Point mutations in a nanobody directed at an orphan protein

The starting design is a nanobody (VHH) of 115 residues, and its target is an orphan protein. The nanobody has no well-defined position on the target in the model, so none of its contacts can be trusted at the outset. All structures and effects on binding described here are computed estimates, presumably reasonable, but not measurements.

Target sequence: MNTHESAELMLETGLFYTATTLARTFRESPEKGQRVIKNILANARYTVLVDHSPVKKYKVTAIDGRTMTIDQLQRKAILIKRPCFIGAQQV

Starting nanobody: QVQLQESGGGLVQAGGSLRLSCAASGSLAGILLSTWYRQAPGKQREWVATMDRNGAINYASSVEGRFTLSRDNAKNTVYLQMNSLKPEDTAVYYCNLESLDDDYWGQGTQVTVSS

Here is the predicted structure of the unmutated complex.
């Protein structure tokens, strides 16, 4: 589990995670989960929503301004029937 | 060890204003989240507002539009400006600062709003 891989999963699921539940998802130690959460919080590319009750839980809502994963955007482009190369057309 | 001291609480009439301060005894470089909570007697602790390291702020719906969270990095202090206070805002207010290394809590400051 690396920081970016974890943040992409959190964005995809749209779920709130504790350090423990994130670590369990990747079959890693709770200490690794906490380190990853703090690294996500420390990096401005990640937008995080925090739920505070009863313990802090974290949800990634955007990565570099994207609110969907690349896979989700590709699936949505197919459903619109006009394929869109996100990086090429919309820059 | 970093210690947090909340201050600025007190007794105020409904419609009044208070500014709470959360001052750290040491450097707070690397604070990731700055959060205020409150707890009224017989109630569960309630989230009030959070500022992330980028300065983005989120408020509980019960206080949005009335409370303003801010930070002075030179003084290592986080502020909660509370306007249009209501009796329902009566509580002990707690400051929480989350850093890369640890989480820090203040001892709380009492705010009492009389009608």
């Amino acid at each position: 589990m690396n920081t970016h891989e974890s943040a992409e999963l959190m964005l995809e699921t749209g779920l709130f995670y504790t350090a423990t539940t994130l670590a369990r998802t990747f079959r890693e130690s709770p200490e690794k989960g906490q380190r990853v959460i703090k690294n996500i919080l420390a990096n401005a590319r990640y937008t995080v929503l925090v739920d505070h009750s009863p313990v802090k839980k974290y949800k990634v809502t955007a990565i570099d301004g994207r609110t969907m994963t690349i896979d989700q955007l590709q699936r949505k482009a197919i459903l619109i029937k006009r394929p869109c190369f996100i990086g090429a057309q919309q820059v | 060890q970093v210690q947090l001291q909340e201050s600025g609480g007190g007794l105020v009439q409904a419609g009044g204003s208070l500014r709470l301060s959360c001052a750290a005894s040491g450097s707070l470089a690397g604070i990731l989240l700055s959060t205020w909570y409150r707890q009224a007697p017989g109630k569960q602790r309630e989230w009030v507002a959070t500022m992330d390291r980028n300065g983005a702020i989120n408020y509980a719906s019960s206080v949005e539009g009335r409370f303003t969270l801010s930070r002075d990095n030179a003084k290592n202090t986080v502020y909660l400006q509370m306007n249009s206070l209501k009796p329902e805002d009566t509580a002990v207010y707690y400051c929480n600062l989350e850093s890369l290394d640890d989480d820090y809590w203040g001892q709380g400051t009492q705010v009492t709003v009389s009608s």

Residues are numbered sequentially along each chain, not by an antibody scheme. Each step mutates the baseline, the best design so far, and is judged against it.

Step 1. D103I replaces an aspartate in CDR3 with isoleucine, and predicted binding is weaker. A negative charge gives way to a branched hydrocarbon, but neither design is placed reliably enough to trace the loss to a contact.

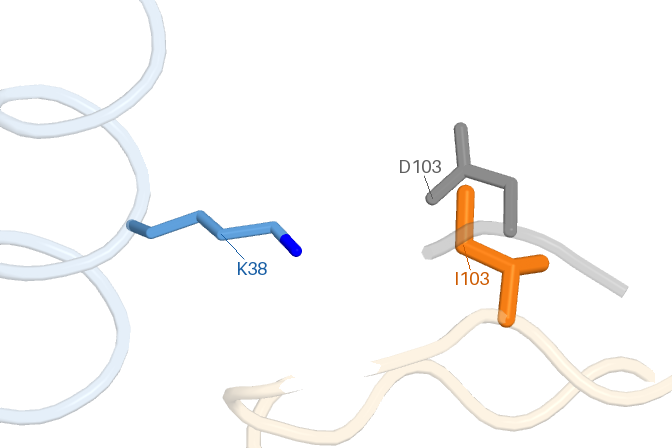
D103I is shown with target K38, with the old side chain gray, the new one orange and target residues blue. Here and below, any dashes link polar atoms that lie close in one sampled model; some don't hold up in repeat predictions, and the text doesn't count them.

Step 2. D102R reverses the neighbouring CDR3 charge and leaves predicted binding essentially unchanged. The placement stays uncertain with either side chain, and the starting design remains the baseline.

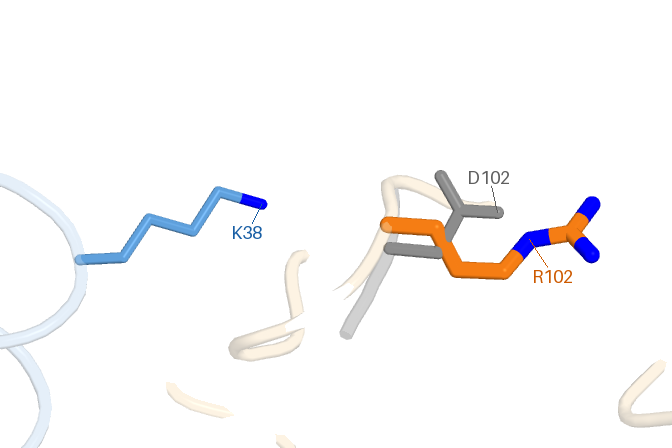
D102R is shown with target K38, the old binder overlaid on the new pose.

Step 3. With L33Y in CDR1, the modelled interface deteriorates. Tyrosine is larger and more polar than leucine, but without a settled pose the cause cannot be identified.

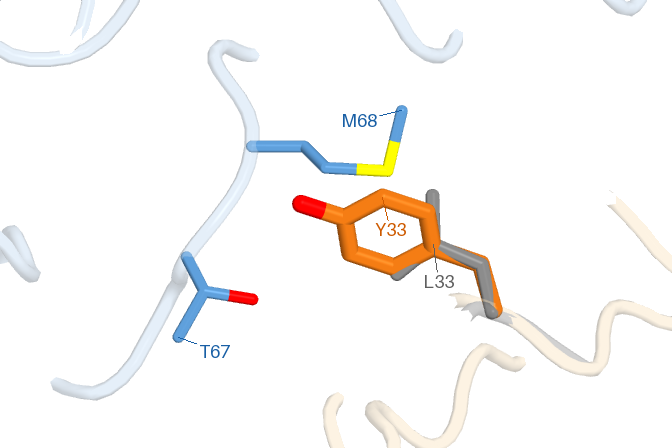
L33Y is shown with target T67 and M68, the old binder overlaid on the new pose.

Step 4. E98Y, in CDR3, is predicted to weaken binding. Exchanging a carboxylate for an aromatic ring brings no defined binding mode, so the glutamate stays.

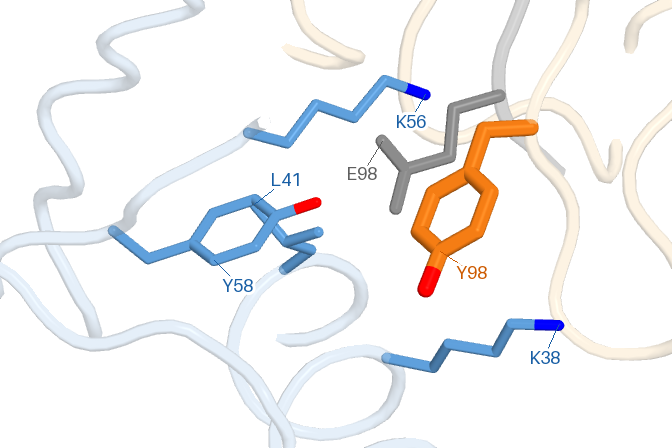
E98Y is shown with target K38, L41, K56 and Y58.

Step 5. T50K puts lysine into CDR2, and predicted binding is reduced. A long, charged side chain may suit this position less than compact threonine, although there are no dependable contacts to confirm this.

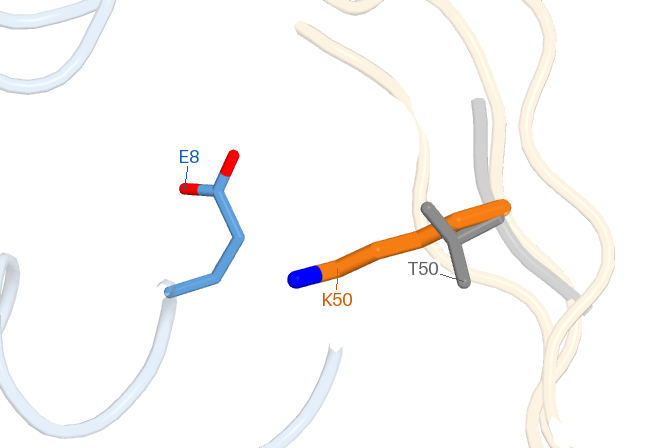
T50K is shown with target E8, the old binder overlaid on the new pose.

Step 6. L32F and T35A are made together in CDR1, and predicted binding is weaker. One enlarges a hydrophobic side chain and the other removes a hydroxyl. Their effects cannot be separated, the pose remains unresolved, and neither is kept.

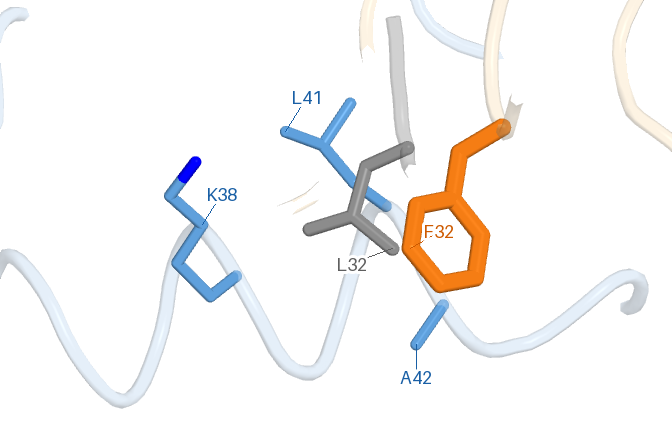
L32F is shown with target K38, L41 and A42.

Step 7. N54Y introduces tyrosine into CDR2, and the modelled interface improves. The nanobody now adopts a definite position, in which its Y54 rests against target A44 and hydrogen bonds to that residue's backbone. Tyrosine probably suits this target loop because it combines a broad packing surface with the ability to hydrogen bond. This design becomes the baseline.

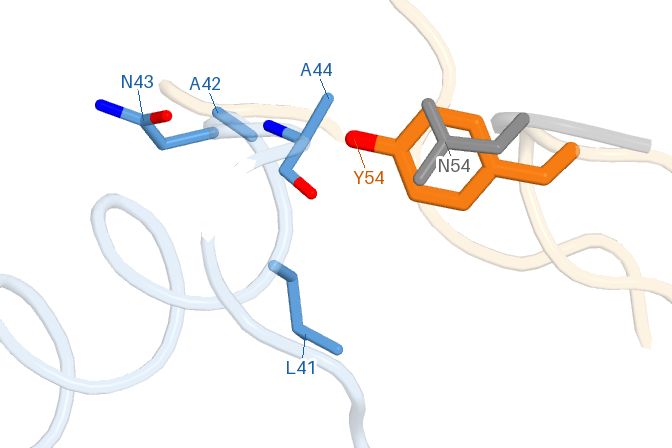
N54Y is shown with target L41, A42, N43 and A44.

Step 8. After D101G in CDR3, predicted binding is much weaker. In the baseline, binder D101 forms a salt bridge with target R35. Glycine removes that charge pair and makes the loop more flexible, either of which could explain why the nanobody loses its defined position.

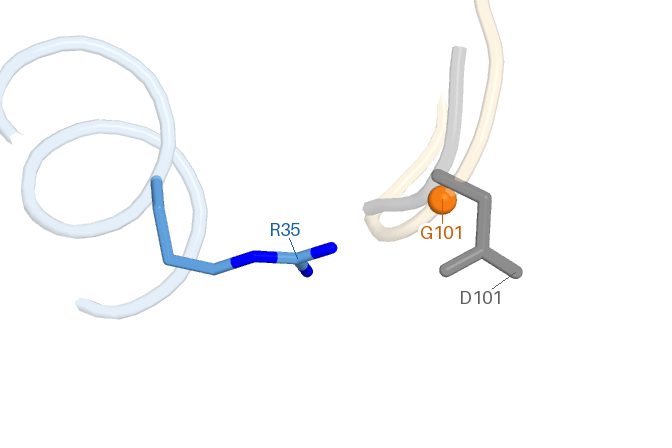
D101G is shown with target R35.

Step 9. L100S, also in CDR3, is predicted to weaken binding greatly. Binder L100 lies against target K38 and makes a backbone hydrogen bond to target R35, whereas the serine variant has no reliable placement. Serine could in principle keep a backbone bond, so the likelier loss is hydrophobic packing along the lysine side chain.

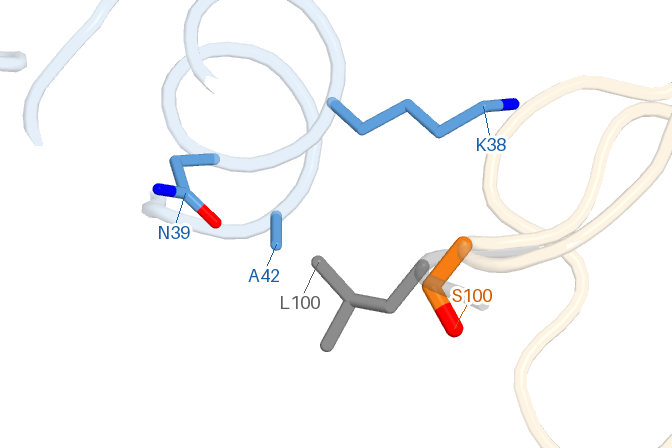
L100S is shown with target K38, N39 and A42.

Step 10. N96P places proline at the base of CDR3, and predicted binding is reduced. The asparagine hydrogen bonds to target K56, and with proline the pose becomes uncertain. Proline has no polar side chain to offer the lysine and may also distort the backbone leading into the loop.

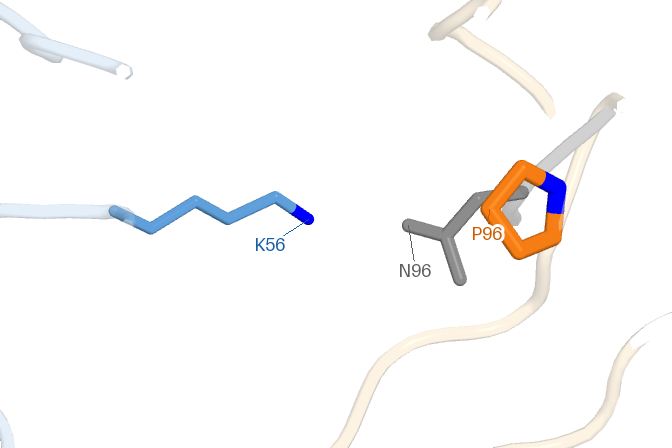
N96P is shown with target K56, the variant overlaid on the earlier design's pose.

Step 11. L33Y is made again, now alongside Y54, and the modelled interface deteriorates sharply. In this baseline, binder L33 touches target L41, V50 and K56, while the variant cannot be placed with confidence. The largely hydrophobic site plausibly fits leucine better than a bulky ring bearing a hydroxyl, which would agree with step 3.

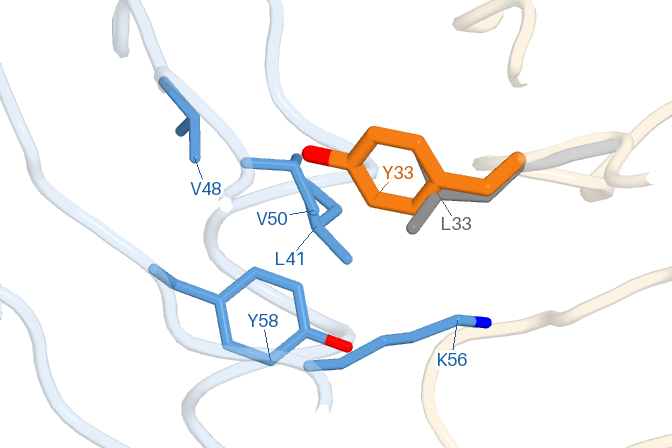
L33Y is shown with target L41, V48, V50, K56 and Y58, the variant overlaid on the earlier design's pose.

Step 12. R53I in CDR2 and L100Y in CDR3 together give weaker predicted binding. Binder R53 packs against target A42 and hydrogen bonds to its backbone, while L100 engages target R35 and K38. No clear pose survives the double mutation. The loss of the arginine, the bulk of the tyrosine or both could be responsible, and the baseline still carries only N54Y.

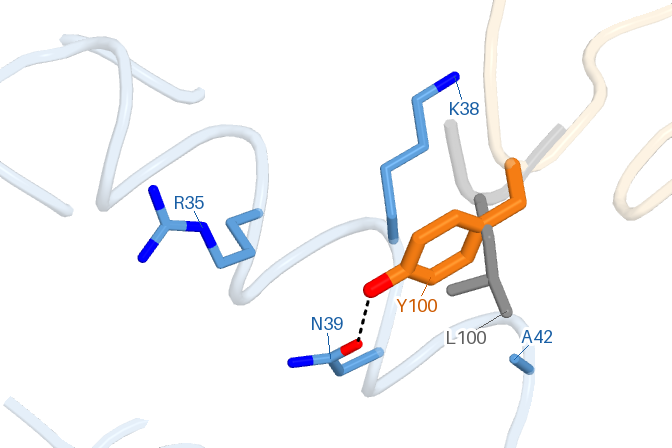
L100Y is shown with target R35, K38, N39 and A42.

Step 13. A56H in CDR2 is combined with S99T in CDR3, and predicted binding is stronger. Binder position 99 keeps its backbone hydrogen bond to target K38, and neither alanine nor histidine at position 56 touches the target consistently. The contacts therefore do not explain the gain, and neither mutation can be credited alone. Both enter the baseline.

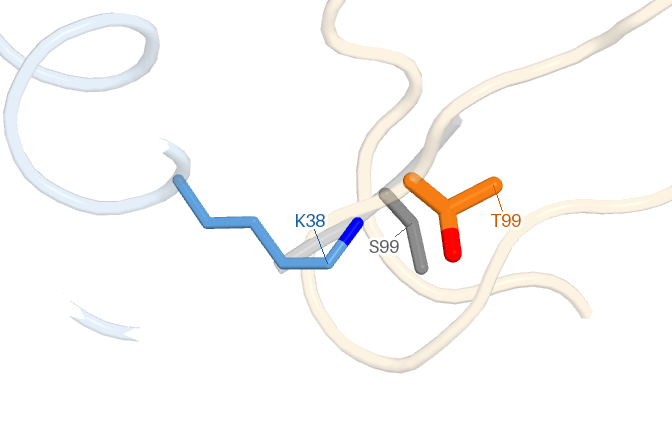
S99T is shown with target K38.

Step 14. With T99R and L100P in CDR3, predicted binding is greatly reduced. In the baseline these positions make backbone hydrogen bonds to target K38 and R35, respectively, but the variant finds no settled position. Proline lacks an amide hydrogen and restricts the backbone, while arginine brings positive charge toward two basic target residues. Either could disrupt this part of the interface.

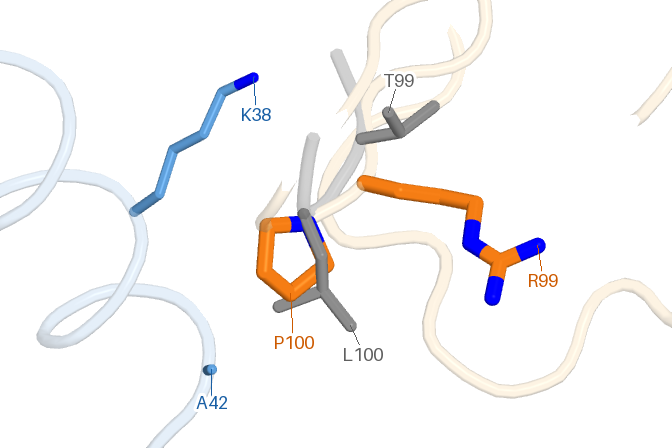
T99R and L100P are shown with target K38 and A42.

Step 15. L100K alone makes predicted binding much weaker. The defined pose is lost, along with any evidence of the backbone hydrogen bond from binder L100 to target R35. Repulsion from target R35 and K38 may contribute. However, uncharged serine also fares badly here, so loss of the leucine's hydrophobic character is the explanation that fits both single mutations.

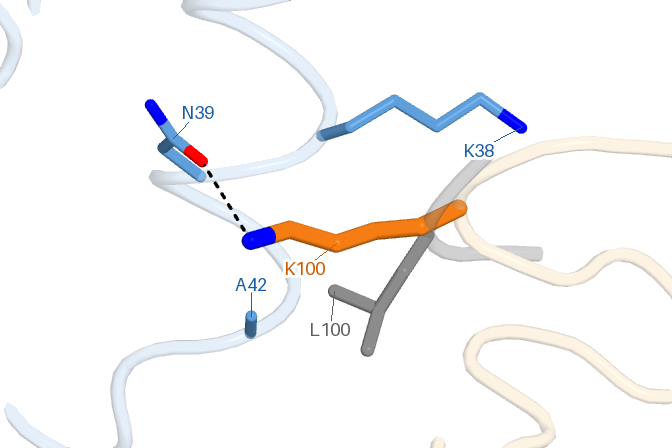
L100K is shown with target K38, N39 and A42.

Step 16. D52V replaces an aspartate in CDR2 with valine, and the modelled interface improves greatly. The aspartate has no consistent target partner, whereas the valine packs against V48 and V50 on a target strand. A small nonpolar side chain can probably cover these residues without the cost of burying a charge. The pose also shifts. Binder T50 moves its packing from target H52 to V50, binder Y37 meets target H52, and binder Y54 gains contact with target A42. In exchange, binder L33 leaves target V50, and binder R53 loses its hydrogen bond to the backbone of target A42. The mutation is kept.

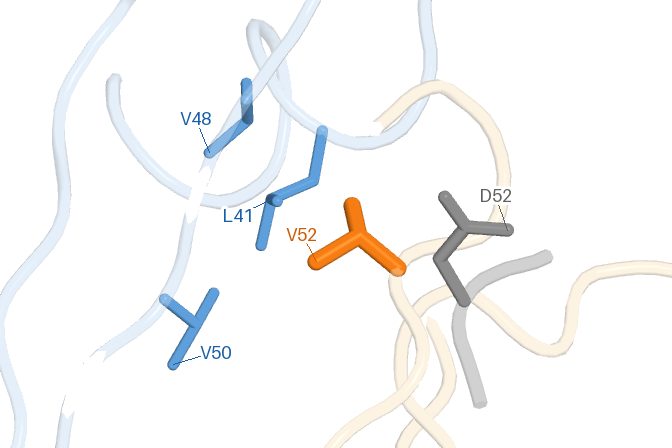
D52V is shown with target L41, V48 and V50.

The best design overall carries D52V, N54Y, A56H and S99T. Its predicted binding is much stronger than that of the starting design, and its interface is modelled with confidence.

Final nanobody: QVQLQESGGGLVQAGGSLRLSCAASGSLAGILLSTWYRQAPGKQREWVATMVRYGHINYASSVEGRFTLSRDNAKNTVYLQMNSLKPEDTAVYYCNLETLDDDYWGQGTQVTVSS

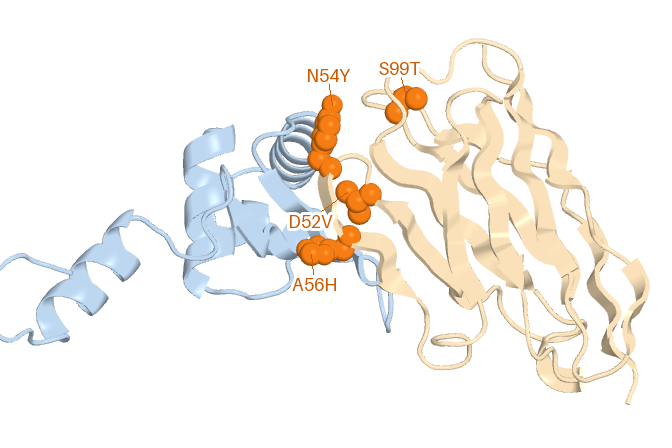
The final complex is shown with the target pale blue, the binder pale orange and side chains that differ from the start as orange spheres.

For this target, the predictions favour a CDR2 that lies along the strand from target T47 to D51. They prefer a small hydrophobic residue at binder position 52, facing target V48 and V50, and tyrosine at position 54, covering target A42 to A44. Binder Y54 and H56 both form backbone-to-backbone hydrogen bonds with target V48. In the final pose, H56 also lies against target T47, L49 and T61 and hydrogen bonds to T61, although its own contribution is never isolated. Binder N58 hydrogen bonds to target D51 and the V50 backbone, while binder T50 and the framework aromatics Y37 and W47 surround target H52.

On the target helix, the favoured arrangement has leucines at binder positions 32, 33 and 100, which between them cover target K38, L41 and A42. Binder E98 supplies a negative charge to target K38 and K56, and T99 adds a backbone hydrogen bond to K38. Binder N96 and D101 appear worth retaining, since replacing them weakens predicted binding, although neither is among the final contacts. The predictions disfavour aspartate at binder position 52, tyrosine at 33 or 98, lysine at 50, and serine or lysine at 100. Proline in CDR3 also looks unfavourable, though it is tested alone only at position 96.